# A minibinder at the helices and strand of HypA

A phenylalanine, presenting its ring from a helix beside a leucine and a proline, was the landmark of this site on HypA, a hydrogenase maturation factor from Candidatus Altiarchaeales archaeon HGW-Altiarchaeales-1. All structures and binding outcomes here were computed predictions, with no experimental measurement behind them.

Target sequence: MHEISIATSIIDTVIELAAQNNAKKVKKISIEIGKLAMIDKEQLKFGVEILANDTLCKGMDVEIKFLPVKIKCKNEHITTIDEDVEFLDIPKYLKCSKCRDNDGIEILQGKEILIRRVVFG

Starting 91-residue binder: MSKKSKEEEEFKKKMKMIISLFKELLGDSSDKIIEEFEKKAKKDPDIVEQLMKLFNLLDLEPDPPDSDADYKFRKFKNKKKEEVLEELVNQ

Predicted structure:
């Protein structure tokens, strides 16, 4: 499963960080996920919790925050795409809200799978 | 015939590329979004070009059709090495 593969990567990363910091237990992790990563929040959280059970992450608090898509046009205007827009409809909104230009669009936010914070115990 | 047939062949090729990328990114979880994509593409063929542009912006180029060995890992390669940690808290 897609979410289980990501959950495995998260747990492996957190365990490595714990070892680097000589931590014996992880109390909490905070994860930020961009909408363009196409991840089901509930399935990811479940996978992380299951994979944590046999590690020093057992029982840790798992916080997941979704990030909306943000784009920048060639004129440096920032446009945020409404969180309610479905993935397959996002391309219709990849244009600047001010100049209406769809050339030279850069994605500033929405691709992330980030471990924002790890709290050791 | 030849021009229209060429356009239909190109459309089908792009459809296959997008489907292959969904399989690469989502593995066994791809069936639902592929079904939705195919349904939307029949009603609005422009979605094919729109998604090709989005995937290019994401630096996610589709593999050729029939490339089944390498589709499993592209998404993680682009994300894992650039994780940012703002705070590590010991107690």
């Amino acid at each position: 499963m897609h979410e289980i593969s990501i959950a495995t990567s998260i747990i492996d990363t957190v365990i490595e960080l714990a070892a680097q910091n000589n931590a014996k237990k992880v109390k909490k992790i905070s994860i930020e996920i961009g909408k363009l990563a196409m991840i089901d929040k509930e399935q990811l959280k479940f996978g992380v919790e299951i994979l944590a059970n046999d590690t020093l992450c057992k029982g840790m608090d798992v916080e997941i925050k979704f990030l909306p898509v943000k784009i920048k046009c060639k004129n440096e205007h920032i446009t945020t795409i409404d969180e309610d827009v479905e993935f397959l409809d996002i391309p219709k909104y990849l244009k600047c809200s001010k100049c209406r230009d769809n050339d030279g669009i850069e994605i500033l936010q929405g691709k992330e799978i980030l471990i924002r914070r790890v709290v050791f115990g | 015939m030849s021009k229209k047939s060429k356009e239909e062949e190109e459309f089908k090729k792009k459809m296959k590329m997008i489907i292959s990328l969904f399989k690469e990114l989502l593995g066994d979880s791809s069936d639902k979004i592929i079904e939705e994509f195919e349904k939307k593409a029949k009603k609005d063929p422009d979605i094919v070009e729109q998604l090709m542009k989005l995937f290019n912006l994401l630096d996610l180029e589709p593999d050729p059709p029939d490339s089944d060995a390498d589709y499993k890992f592209r998404k993680f390669k682009n994300k894992k090495k650039e994780e940012v940690l703002e705070e590590l808290v010991n107690q």

That landmark was target Phe87. The binder's three helices gathered around it and target Leu36, Met38, Leu88 and Pro91, while a binder strand paired with target Val118 and Phe120. Each trial edited the current lead, initially the starting binder, and was compared with it.

## Helix 3 and the binder's amino terminus

Trial 1 changed lysine 53 to tyrosine in helix 3, and the modelled interface improved. The lysine had no lasting partner, whereas the tyrosine packed against target Leu94 and Asn102 and hydrogen-bonded to the Asn102 backbone. A ring with a polar tip probably suited this mixed surface. The pose shifted, and this design became the current lead.

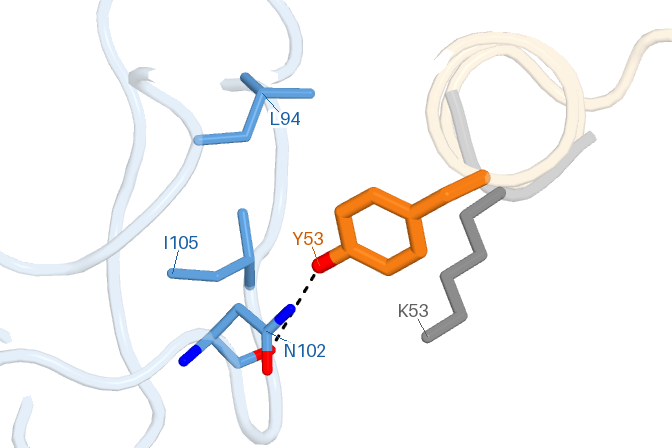
Lysine 53 (old side chain, gray) to tyrosine (new, orange), with target Leu94, Asn102 and Ile105 (blue). Only one of the repeated predictions is pictured each time, with dashes for its possible hydrogen bonds; only those that persist from model to model count as bonds in the text.

Trial 2, serine 2 to asparagine, left the modelled interface essentially unchanged. Neither residue engaged the target from this terminal loop, so the edit had little to act on and was dropped.

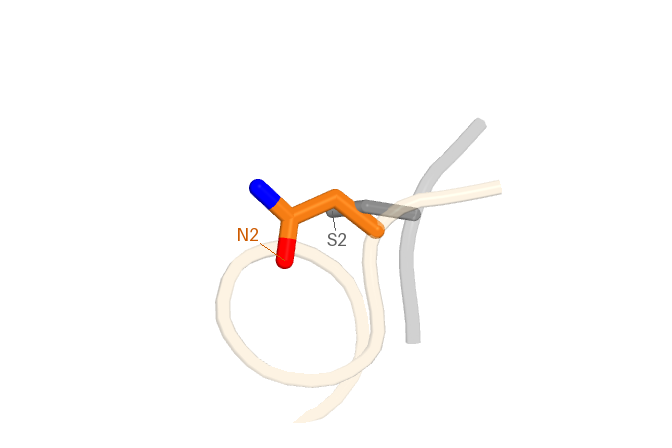
Serine 2 to asparagine, with no target residue near enough to draw.

## The loop before the strand and the helical face

In trial 3, valine 84 to isoleucine made no appreciable difference to the modelled interface. The valine had grazed target Leu114 and Ile115 from the loop, while isoleucine packed against target Ile113. This modest hydrophobic contact was not enough to change the current lead.

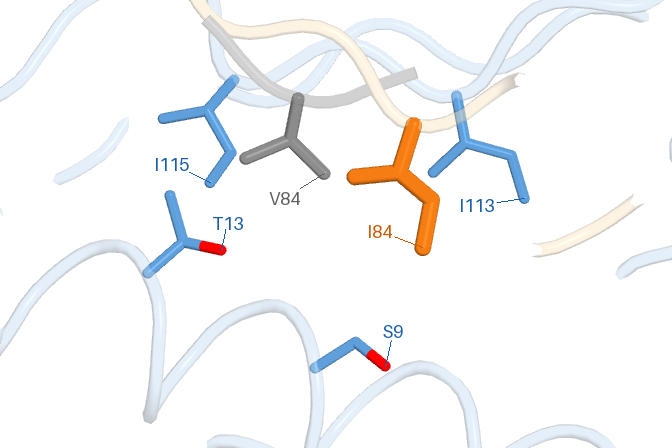
Valine 84 to isoleucine, near target Ser9, Thr13, Ile113 and Ile115.

Trial 4 took tyrosine 53 to isoleucine, and the modelled interface deteriorated. The packing against target Leu94 and Asn102 vanished, along with the hydrogen bond. Shorter and lacking a hydroxyl, isoleucine apparently could not bridge the gap, so tyrosine stayed.

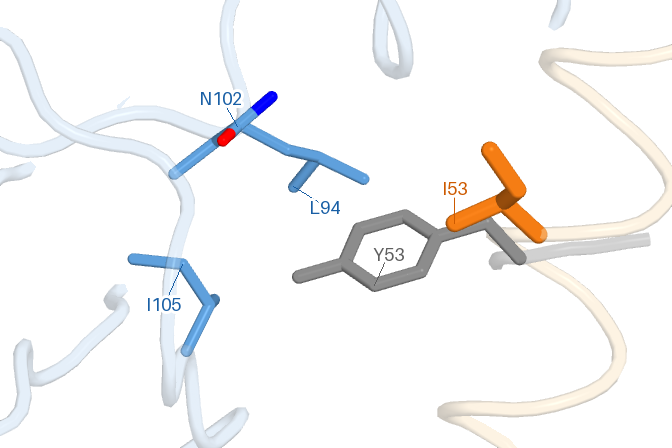
Tyrosine 53 to isoleucine, with target Leu94, Asn102 and Ile105.

With glutamate 36 to lysine in helix 2, trial 5 left the modelled interface about level. Glutamate had rested against target Leu88; lysine only brushed it and target Glu86. Reversing the charge produced no salt bridge, and the edit was not kept.

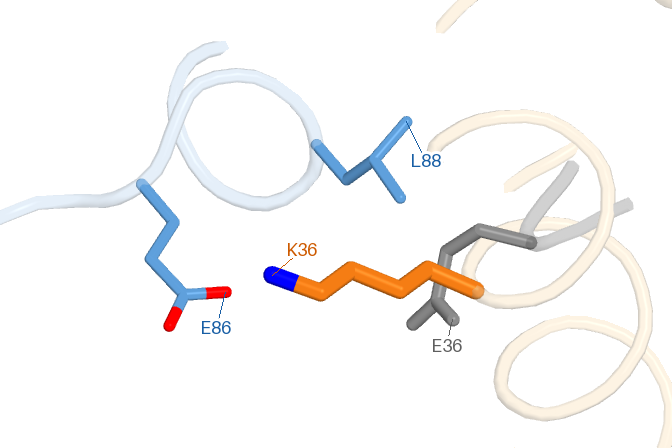
Glutamate 36 to lysine, beside target Glu86 and Leu88.

Trial 6 changed isoleucine 33 to methionine, also in helix 2, and the modelled interface held steady. Both packed against target Phe87 and Leu88, suggesting that this greasy patch accepted either a branched or a flexible hydrophobic chain. Isoleucine remained.

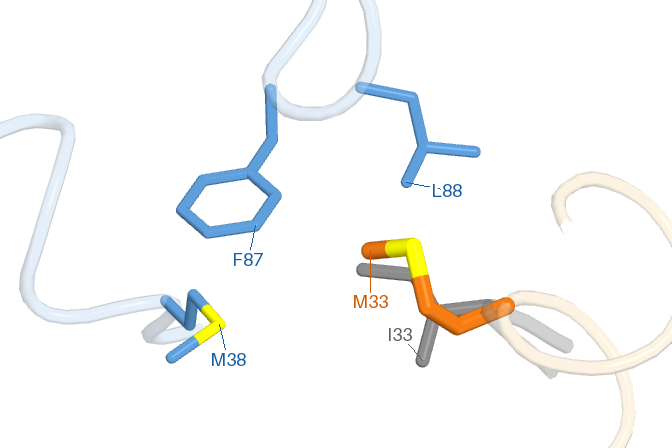
Isoleucine 33 to methionine, with target Met38, Phe87 and Leu88.

## Along the target's strand

Valine 84 to phenylalanine, in trial 7, neither improved nor worsened the modelled interface appreciably. Where valine had grazed target Leu114 and Ile115, the ring merely skimmed Ile115 and Arg116. The extra bulk seemingly found no pocket, and valine was retained.

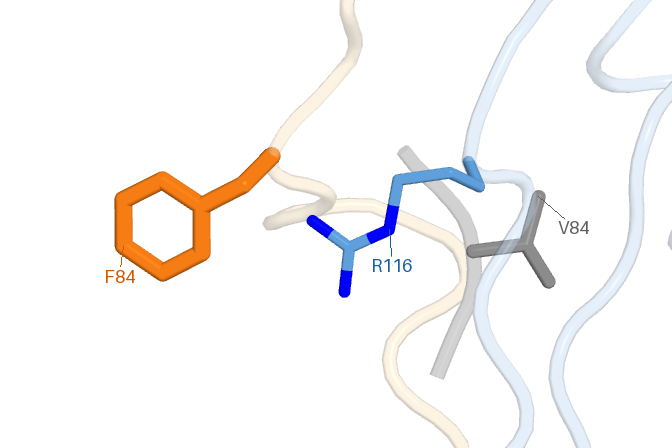
Valine 84 to phenylalanine near target Arg116, with the old binder superposed on the new pose.

Trial 8 changed glutamate 83 to leucine, and the modelled interface scarcely moved in quality. Glutamate had lightly touched target Thr13, Leu114 and Ile115. Leucine packed against target Ile10, Thr13, Ile113 and Ile115, and binder Val84 gained a backbone hydrogen bond to Ile115. The richer contacts did not explain the flat outcome, and the edit was dropped.

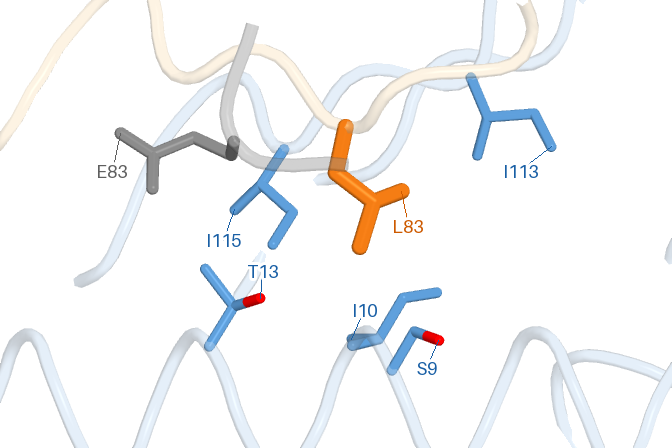
Glutamate 83 to leucine, among target Ile10, Thr13, Ile113 and Ile115.

In trial 9, glutamate 87 to glutamine in the binder's strand left the modelled interface much as before. The glutamate's starting salt bridge with target Arg117 was already absent in the current lead, and glutamine found no partner either. Removing an unengaged charge apparently cost little; glutamate stayed.

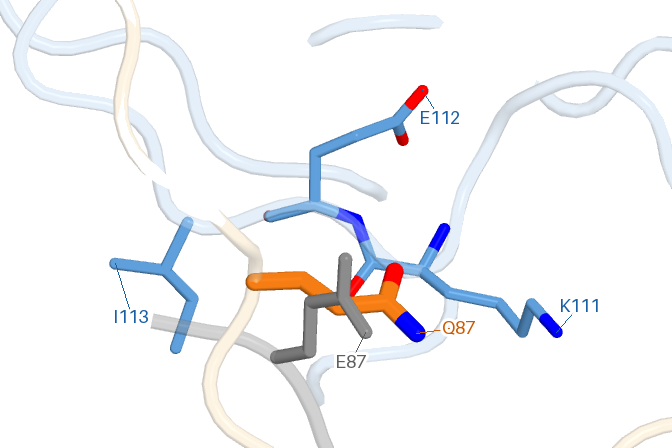
Glutamate 87 to glutamine, near target Lys111, Glu112 and Ile113.

Trial 10 changed the binder's leucine 88 to glutamine, with no real change in the modelled interface. This leucine had likewise lost its starting contacts in the current lead, which suggested a loosely placed strand. Glutamine leaned against target Val119 but was not adopted.

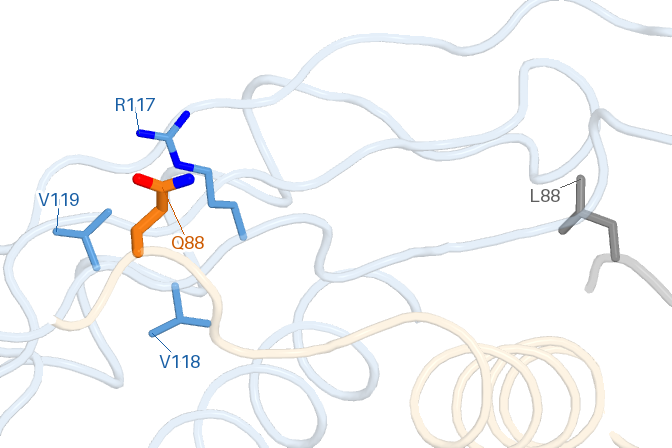
Binder leucine 88 to glutamine, with target Arg117, Val118 and Val119.

After glutamate 83 to glutamine in trial 11, the modelled interface was again comparable. Faint contacts with target Thr13, Leu114 and Ile115 gave way to a faint one with Ile113. Charged, polar and hydrophobic residues had now fared alike in this loop position, and glutamate remained.

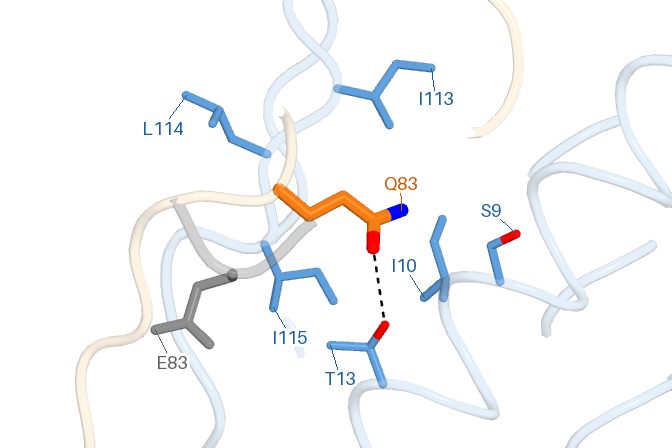
Glutamate 83 to glutamine, near target Thr13, Ile113, Leu114 and Ile115.

## Helices 2 and 3 against the hydrophobic patch

Trial 12 changed tyrosine 53 to leucine, and the modelled interface deteriorated. Like isoleucine, leucine lost the hold on target Leu94 and Asn102, although binder Leu51 and Phe55 picked up contacts as the pose shifted. Hydrophobicity alone seemed insufficient, but no variant separated the ring's contribution from the hydroxyl's. Tyrosine was kept.

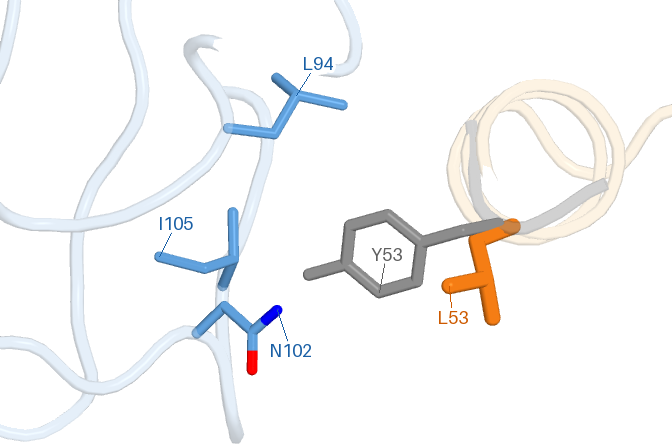
Tyrosine 53 to leucine, with target Leu94, Asn102 and Ile105.

Leucine 57 to tryptophan, in trial 13, made the modelled interface deteriorate sharply. Leucine had packed against target Ile105 and Ile107, and tryptophan kept both while adding Leu94. However, the pose shifted, and binder helices 1 and 2 lost contacts with target His2 and Phe87. The large ring may have disturbed the seating of helix 3. The edit was discarded.

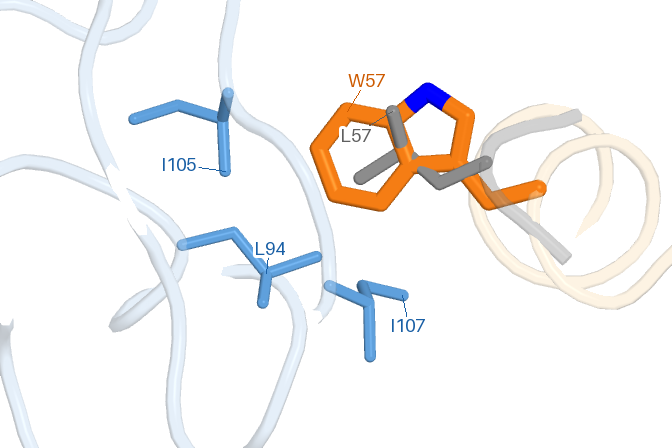
Leucine 57 to tryptophan, against target Leu94, Ile105 and Ile107.

When trial 14 changed leucine 54 to valine, the modelled interface deteriorated. Leucine had nestled among target Leu36, Phe87, Pro91 and Leu94, but the shorter valine reached only Pro91 and Leu94. Binder Tyr53 also slipped off Leu94. New backbone hydrogen bonds from binder Val84 apparently could not offset an underfilled pocket, so leucine stayed.

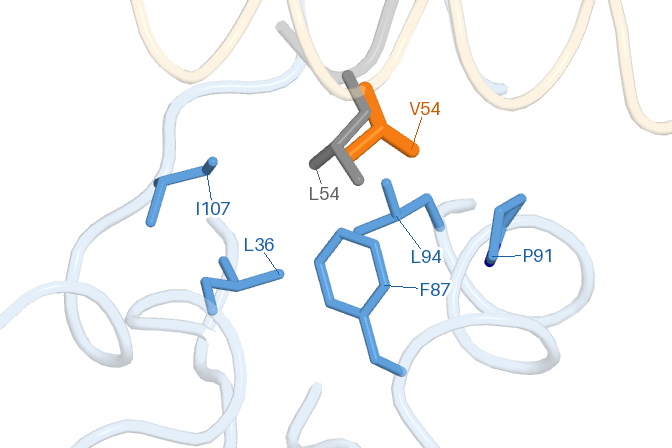
Leucine 54 to valine, among target Leu36, Phe87, Pro91 and Leu94.

Trial 15, leucine 57 to isoleucine, brought a deterioration of the modelled interface. Isoleucine kept target Ile107 but lost Ile105, while binder Tyr53 and Leu58 lost packing against target Asn102 and Ile107, respectively. Since both a larger residue and an isomer fared worse, leucine's particular shape probably mattered, and it was retained.

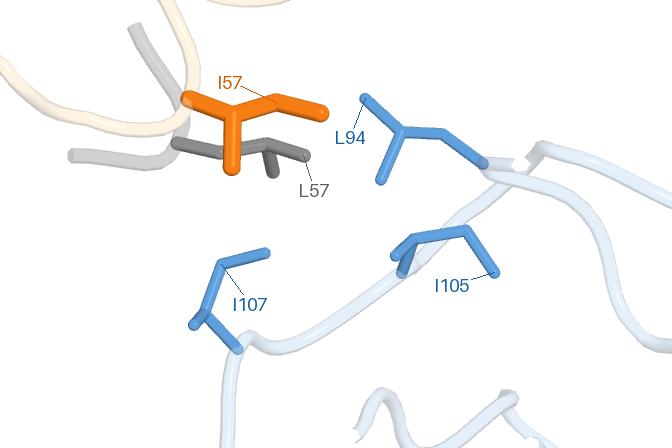
Leucine 57 to isoleucine, with target Leu94, Ile105 and Ile107.

In trial 16, lysine 40 to arginine in helix 2 left the modelled interface on a par with the current lead. Both lay against target Leu88 and formed a salt bridge with target Asp89, so either long, positive chain seemed to serve. Lysine stayed. The distant contacts lost in trial 13 disappeared here too, making them an unlikely sole cause of that decline.

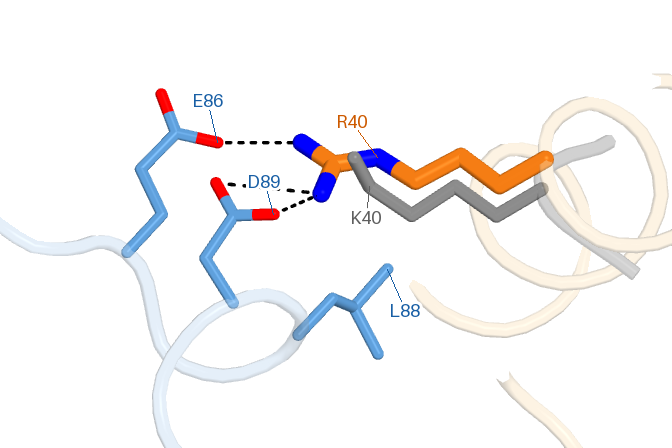
Lysine 40 to arginine, beside target Glu86, Leu88 and Asp89.

## The binder's strand and helix 3

Trial 17 changed glutamate 87 to aspartate, and the modelled interface stayed about the same. Glutamate had been unengaged, and the shorter acid only grazed target Arg116, without a salt bridge. The edit was not carried forward.

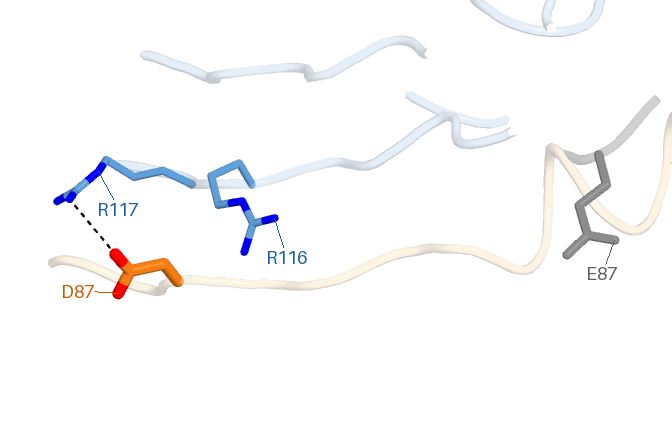
Glutamate 87 to aspartate, near target Arg116 and Arg117.

With leucine 58 to methionine in trial 18, the modelled interface improved. Leucine had packed against target Ile107 and Lys111; methionine kept Lys111 and exchanged Ile107 for Leu36. As the pose shifted, binder Phe22, Leu54 and Phe55 gained target Leu88, Ile90 and Phe87, respectively, though binder Tyr53 lost its packing against Asn102. The flexible, unbranched chain may have let helix 3 settle more snugly. This design became the current lead.

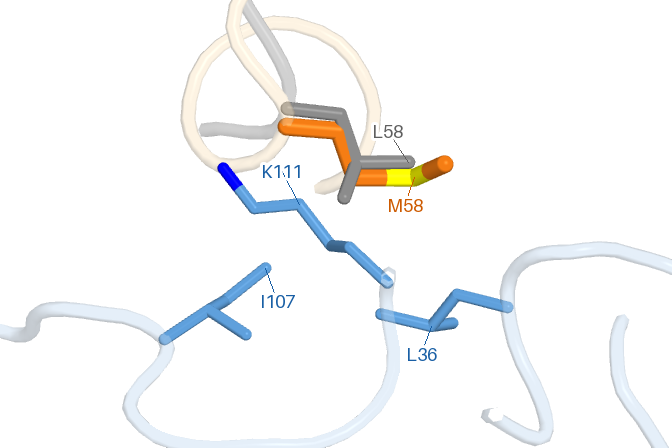
Leucine 58 to methionine, with target Leu36, Ile107 and Lys111.

## The whole interface

The best design overall carried lysine 53 to tyrosine and leucine 58 to methionine. Its interface was confidently predicted and improved on the starting model.

Final binder: MSKKSKEEEEFKKKMKMIISLFKELLGDSSDKIIEEFEKKAKKDPDIVEQLMYLFNLMDLEPDPPDSDADYKFRKFKNKKKEEVLEELVNQ

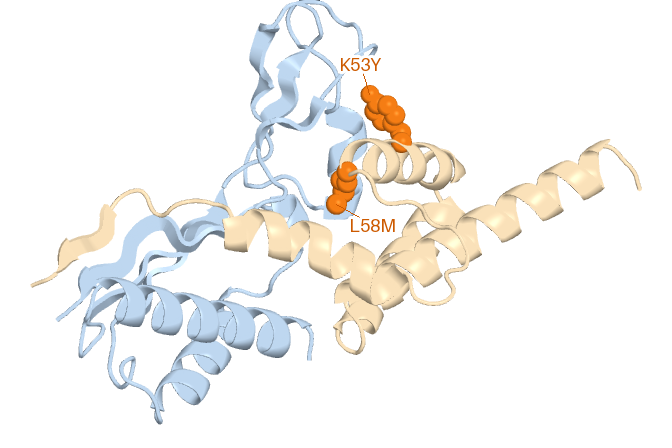
The final complex, with the target pale blue, the binder pale orange and the changed side chains as orange spheres.

The predictions favored a hydrophobic cover over target Met38, Phe87 and Leu88, supplied by binder residues including Phe22 and Ile33, with a long positive chain at binder position 40 facing target Asp89. On helix 3 they favored tyrosine at 53 to reach target Leu94 and the Asn102 backbone, leucine at 54 to fill the pocket by Phe87, leucine at 57 against Ile105 and Ile107, and methionine at 58 against Leu36 and Lys111.

In the final model, binder Glu86, Glu87 and Val89 paired through their backbones with target Arg116, Val118 and Phe120, and the glutamates formed salt bridges with the target's Arg116 and Arg117. No edit tried in this loop and strand brought a predicted gain. The changes to avoid, according to the predictions, lay in helix 3: leucine or isoleucine at 53, a shorter chain such as valine at 54, and isoleucine or, above all, bulky tryptophan at 57.